Client: The target is a sulfurtransferase TusA family protein from Campylobacteraceae.

Target sequence: MISVDAIGLSCPEPVIRIKNAIDTGEKEIEIKVSVGAAVENTQRMAKSQGYALVSKEESNGVVTLRFEKP

Starting minibinder: MSKEEYYEFAEDFFEDAFEESGGSKEKFRAFAESIVALFFALMKSDEDMSEEEAAKLIVSIAREFIAEYDEKIEELER

Structure prediction before any mutation:
Amino acid sequence: MISVDAIGLSCPEPVIRIKNAIDTGEKEIEIKVSVGAAVENTQRMAKSQGYALVSKEESNGVVTLRFEKP
Amino acid sequence: MSKEEYYEFAEDFFEDAFEESGGSKEKFRAFAESIVALFFALMKSDEDMSEEEAAKLIVSIAREFIAEYDEKIEELER
């Protein structure tokens, strides 16, 4: 599993970071983003690359998303 | 992905960039450049898209959305 820290980053940096993680070939990816547009946009990017959202947790303005590629 | 799917996907990113720019053309242009680079990389990795098709589509997307949101920023500044 690869973990990506994108907390506090503005559009489109969180999406760039998850794209880079996806390009490593890892099947399990975790990314942390600040609440806002990054939550939806990272999900859209991951889905476009064949990953499924397996958990979404929010705490203190930070959303942790976990994705797996079947 | 289809050409229409790329347009819809890109529109969401440009809309978010406009909102995050807070009315600053400079910020919007910087965000837009990053979005263009991201989408071009996506299109180049897409098995259903040739490099020539990707180049044409990214130019079309950039022209449409950058011009649209530049106008919106100018209207807010008035």

Consultant: All structures and binding outcomes here are computed predictions, not measurements.

Client: The first swap is S to F at position 34, where the serine rests against target P12. Does this variant gain or lose affinity compared with its parent, the starting design?

Consultant: It loses predicted affinity, so serine stays. No reliable bound arrangement emerges; perhaps the ring is too bulky beside that proline.

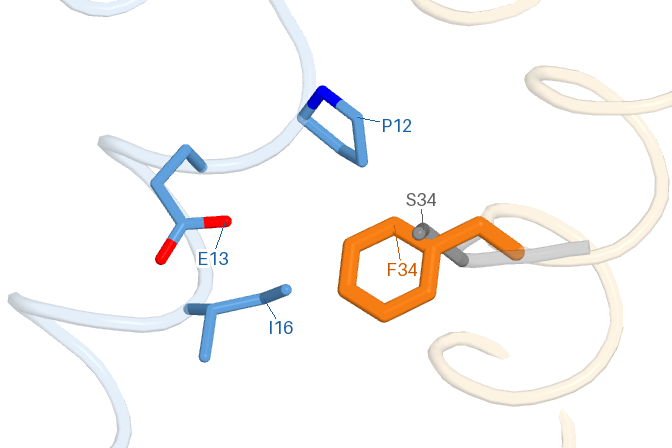
S to F at position 34, with the old side chain gray, the new one orange, and target P12, E13 and I16 blue. Throughout, dashed lines are the polar contacts of just the one model drawn; the description keeps to bonds found in a majority of the models.

Client: Binder F13 touches target V15 and N41. By your best estimate, does F to L at position 13 strengthen, weaken or preserve binding?

Consultant: Strengthens it greatly, by this estimate, and the variant becomes the parent. Leucine keeps target N41 and trades V15 for C11. A smaller hydrophobic side chain may let the first helix settle more comfortably.

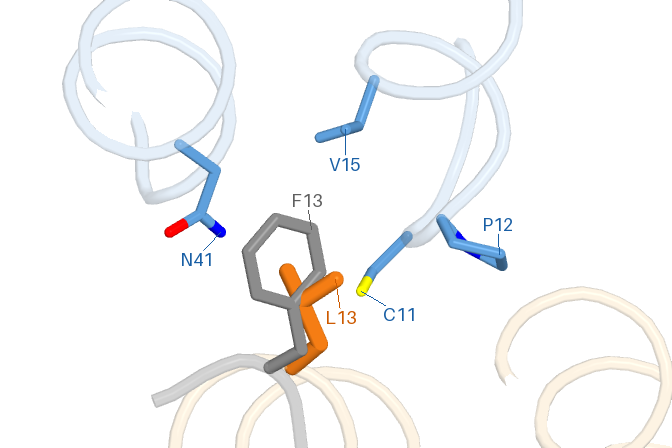
F to L at position 13, with target C11, P12, V15 and N41.

Client: Take D to Y at position 12, E to K at 20, I to L at 35 and S to D at 45. In the parent, D12 forms a salt bridge with target R44, E20 touches target S10 and hydrogen-bonds to the target's C11 backbone, I35 meets target P12, and S45 grazes target K19. Keep or drop?

Consultant: Drop it; predicted binding suffers badly. There is no dependable pose. Losing the salt bridge and reversing the charge at 20 could both hurt, but neither is isolated.

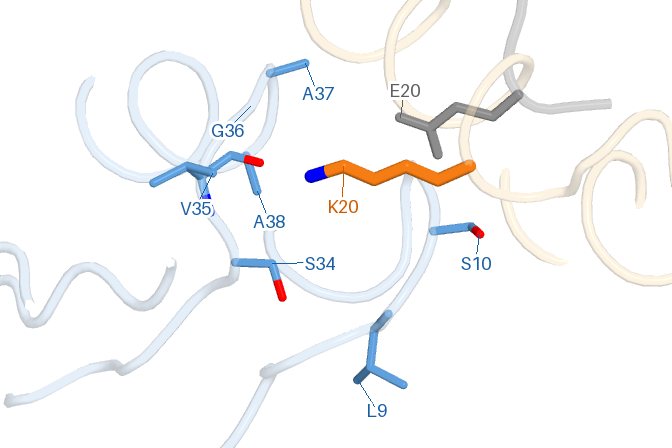
E to K at position 20, overlaid on the parent's pose, with target residues including L9, S10 and A37.

Client: Another variant has F to L at position 9, D to N at 12, E to R at 20 and S to Y at 34. The old residues contact, respectively, target R44 and M45, R44, S10 and C11, and P12. Does this undermine what the parent does well?

Consultant: Yes, it severely undermines predicted binding, and the parent stays. The binder's placement is uncertain, possibly because several anchoring points change at once.

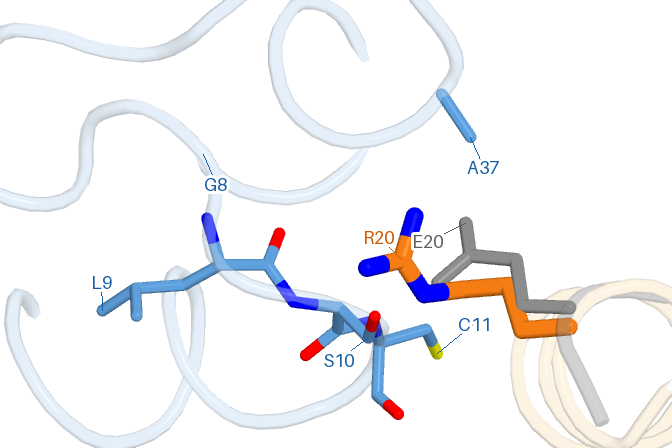
E to R at position 20, overlaid on the parent's pose, with target residues including S10, C11 and A37.

Client: Binder S45 only brushes target K19. Would S to E at position 45 be a gain or a loss?

Consultant: Neither one, as modelled, so serine stays. Glutamate forms a salt bridge with target K19 but also approaches the negative D23, so attraction and repulsion may cancel.

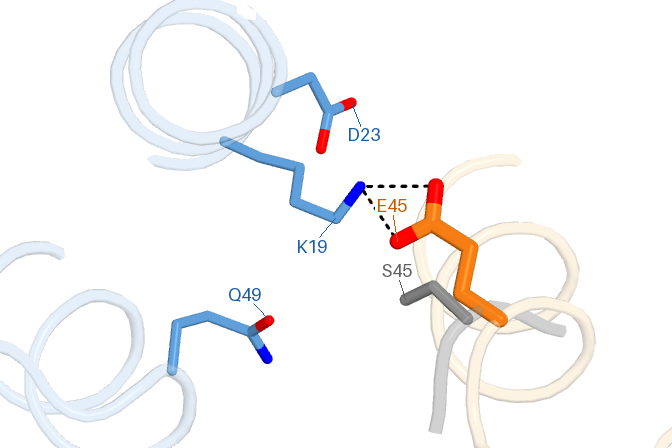
S to E at position 45, with target K19, D23 and Q49.

Client: Binder E71, in the third helix, has no lasting target contact. Does E to R at position 71 improve on the parent?

Consultant: No, predicted binding is on a par, and the swap is set aside. Arginine makes no lasting contact either, which probably explains why reversing the charge matters so little.

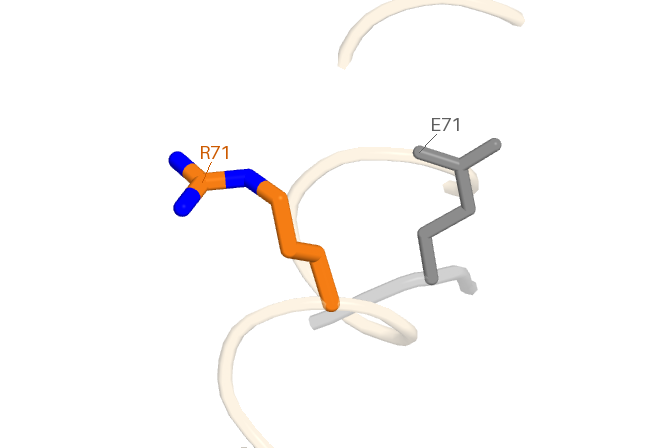
E to R at position 71, with no target residue near enough to draw.

Client: Consider F to Q at position 31 with E to P at 47. Binder F31 lies against target S10 and P12, while E47 sits in a loop without steady contact. Does this variant gain or lose affinity?

Consultant: It gains predicted affinity and becomes the parent. Binder Q31 hydrogen-bonds to the target's C11 backbone, though binder E20 loses its contact with target S10. An amide plausibly suits this loop's polar backbone, but the proline may also contribute.

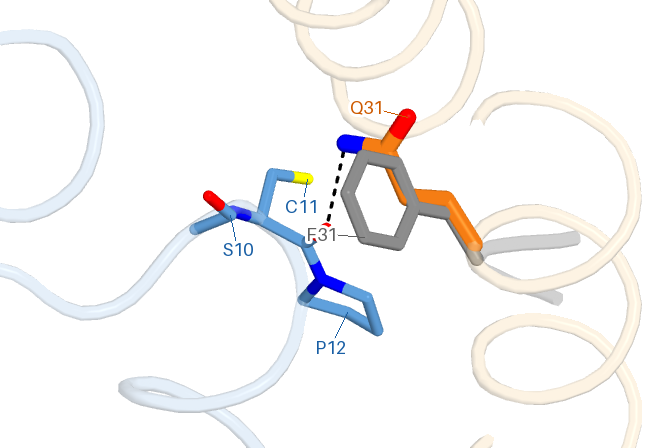
F to Q at position 31, with target S10, C11 and P12.

Client: Now D to G at position 12, E to K at 20, L to F at 42 and S to N at 45. Binder D12 pairs with target R44, E20 hydrogen-bonds to target C11, L42 lies against target K19 and M45, and S45 skims that lysine. Is binding strengthened, weakened or preserved?

Consultant: Weakened sharply, by this estimate, so the parent stands. With no trustworthy pose, the cause is open. Glycine may loosen the helix while removing the salt bridge, and phenylalanine may crowd its neighbours.

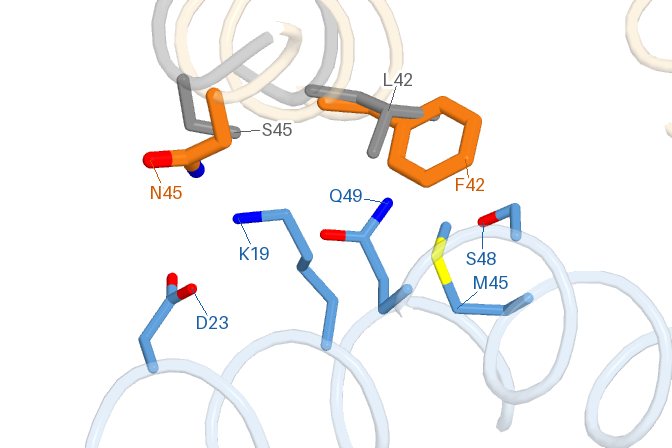
L to F at position 42 and S to N at 45, overlaid on the parent's pose, with target K19, D23, M45, S48 and Q49.

Client: Binder E8 just reaches target R44. Would you keep or drop E to D at position 8?

Consultant: Either way; predicted binding hardly shifts, and the parent retains glutamate. Aspartate has the same charge and the same glancing contact, suggesting that length matters little here.

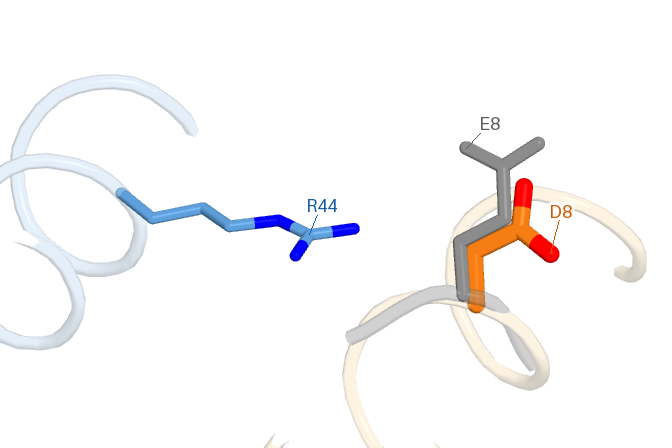
E to D at position 8, with target R44.

Client: Binder F9 sits against target N41, R44 and M45. Does F to L at position 9 alone undermine what the parent does well?

Consultant: Yes, it undermines predicted binding, so phenylalanine stays. Leucine reaches only target R44. The broad ring apparently spans a stretch of target helix that leucine cannot cover.

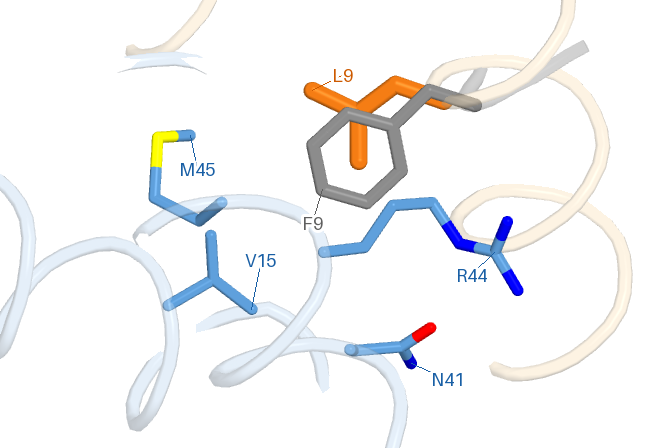
F to L at position 9, with target V15, N41, R44 and M45.

Client: What about F to M at position 9, L to A at 13, A to G at 17 and S to E at 45? Binder F9 covers that same patch, L13 meets target C11 and N41, and A17 and S45 lightly touch target C11 and K19, respectively. A gain or a loss?

Consultant: A large predicted loss, leaving the parent unchanged. No convincing complex emerges. Thinner hydrophobic packing and a less stable first helix are plausible causes, though the swaps cannot be separated.

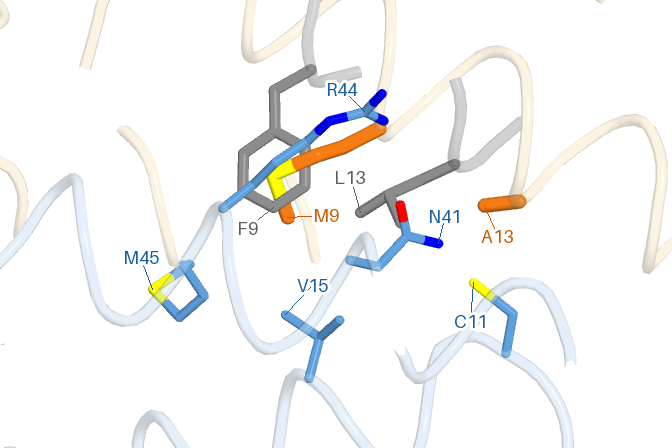
F to M at position 9 and L to A at 13, with target C11, V15, N41, R44 and M45.

Client: Next are D to Q at position 16, E to Q at 20, E to A at 33 and S to D at 45. Binder D16 touches target C11 and A37 and hydrogen-bonds to N41. Binder E20 touches target C11 and bonds to its backbone, E33 has no stable contact, and S45 grazes target K19. Does binding improve over the parent?

Consultant: Yes, predicted binding improves, and all four swaps carry forward. Binder Q16 preserves the old contacts, Q20 keeps just the backbone bond, and Q31 now also touches target P12. Binder D45 pairs with target K19, near the like-charged D23. Neutral amides may be easier to bury than acids, but this variant cannot apportion credit.

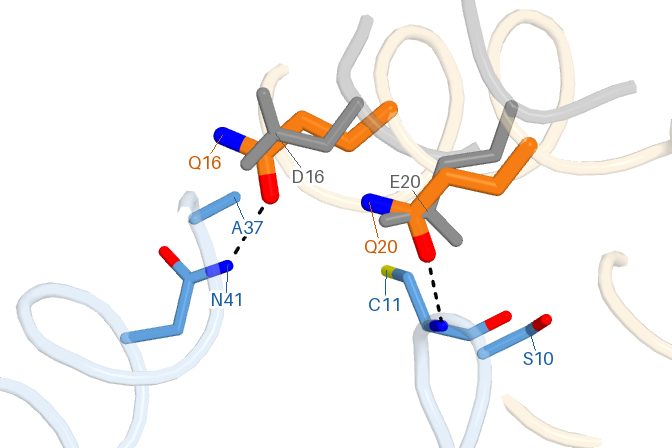
D to Q at position 16 and E to Q at 20, with target S10, C11, A37 and N41.

Client: Binder Q20 bonds to the target's C11 backbone, and L42 touches target K19 and M45. Does Q to E at position 20 with L to M at 42 gain or lose affinity?

Consultant: It loses a great deal of predicted affinity, so neither swap is kept. Both positions retain their partners, with E20 also leaning on target C11. Elsewhere, binder A17, K27 and Q31 lose contacts with target C11, S10 and P12, respectively, suggesting a poorer fit along that loop.

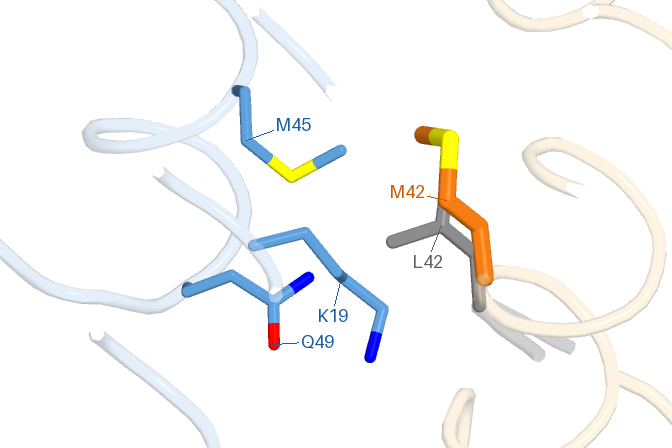
L to M at position 42, with target K19, M45 and Q49.

Client: Take M to I at position 1, E to P at 8, L to K at 13 and Q to G at 16. Binder M1 touches target S48, E8 brushes target R44, and L13 and Q16 both engage target C11 and N41, with Q16 also reaching A37. Your estimate: stronger, weaker or preserved?

Consultant: Much weaker, as predicted, and the parent remains. The pose is unresolved. Proline and glycine could disrupt the first helix, while lysine could bring a charge into a tightly packed site.

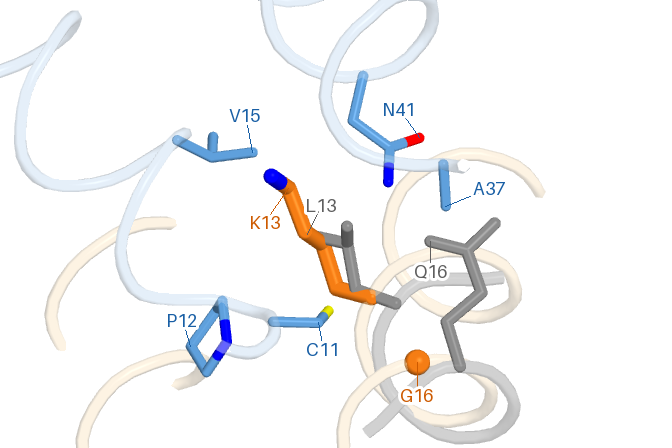
L to K at position 13 and Q to G at 16, overlaid on the parent's pose, with target C11, P12, V15, A37 and N41.

Client: And Q to E at position 20 alone, where glutamine bonds to the target's C11 backbone? Keep or drop?

Consultant: Drop it; predicted binding suffers. Glutamate keeps the bond and adds packing against target C11, so contacts don't explain the loss; partly burying a charge might. The decline is smaller than with methionine at binder position 42, suggesting that swap carries its own cost.

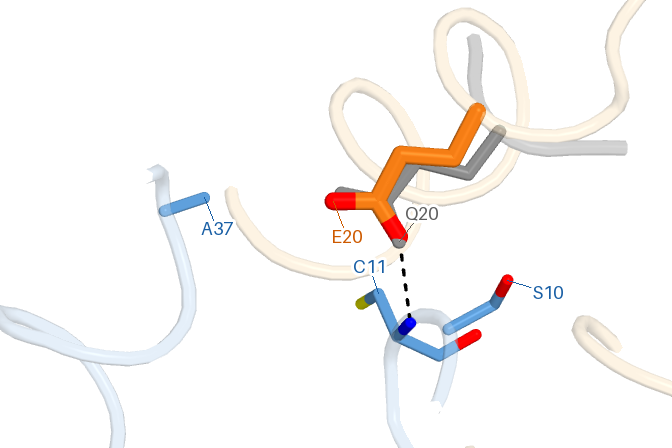
Q to E at position 20, with target S10, C11 and A37.

Client: Binder S34 still rests on target P12. Does S to K at position 34 undermine what the parent does well?

Consultant: Yes, it undermines predicted binding, so serine stays. Lysine touches target P12 and I16 and forms a salt bridge with E13, but binder A17 loses target C11 and binder K27 loses its hydrogen bond to target S10. The longer side chain may nudge the binder off the loop.

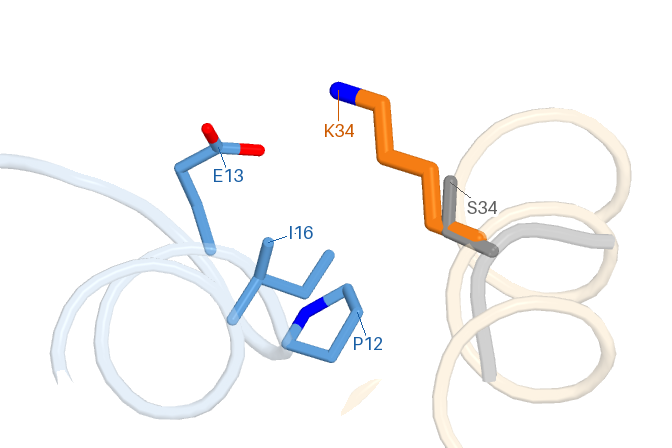
S to K at position 34, with target P12, E13 and I16.

Client: Which design is best overall?

Consultant: The current parent, carrying L13, Q16, Q20, Q31, A33, D45 and P47. Its predicted binding is far better than the starting design's, and its interface is modelled with confidence.

Final sequence: MSKEEYYEFAEDLFEQAFEQSGGSKEKFRAQAASIVALFFALMKDDPDMSEEEAAKLIVSIAREFIAEYDEKIEELER

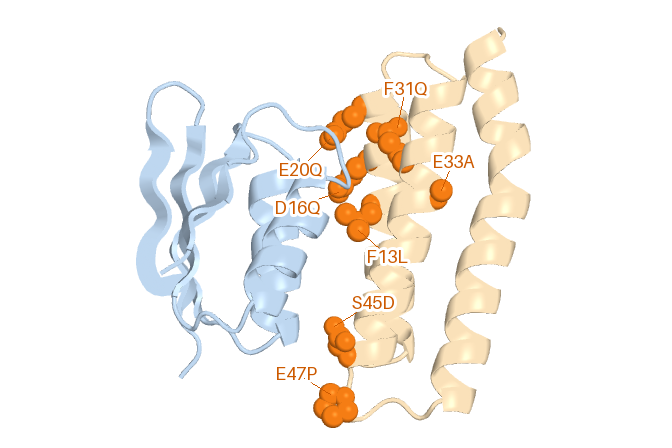
The final complex, with the target pale blue, the binder pale orange and side chains that differ from the start as orange spheres.

Client: What does this target want from a binder?

Consultant: The predictions favor neutral hydrogen-bonding groups around the target's S10 to P12 loop. Binder Q20 and Q31 bond to its backbone and K27 to its serine, while Q16 bonds to nearby target N41. Among these, only glutamine at 20 has support from a single swap.

They also favor hydrophobic side chains sized to each site: an aromatic ring at binder position 9, but leucine over phenylalanine at 13. On the second helix, I35 meets target P12, and L38 and L42 cover target K19 and M45. The acid at binder position 12 pairs with target R44, though its individual worth is untested.

The predictions argue against large residues at binder position 34 and glutamate at 20. Positive charge at 13 or 20 and glycine or proline in the first helix also look risky, but appear only in combined swaps. An added salt bridge is no assurance of better predicted binding, especially beside a like charge or at the expense of the loop contacts.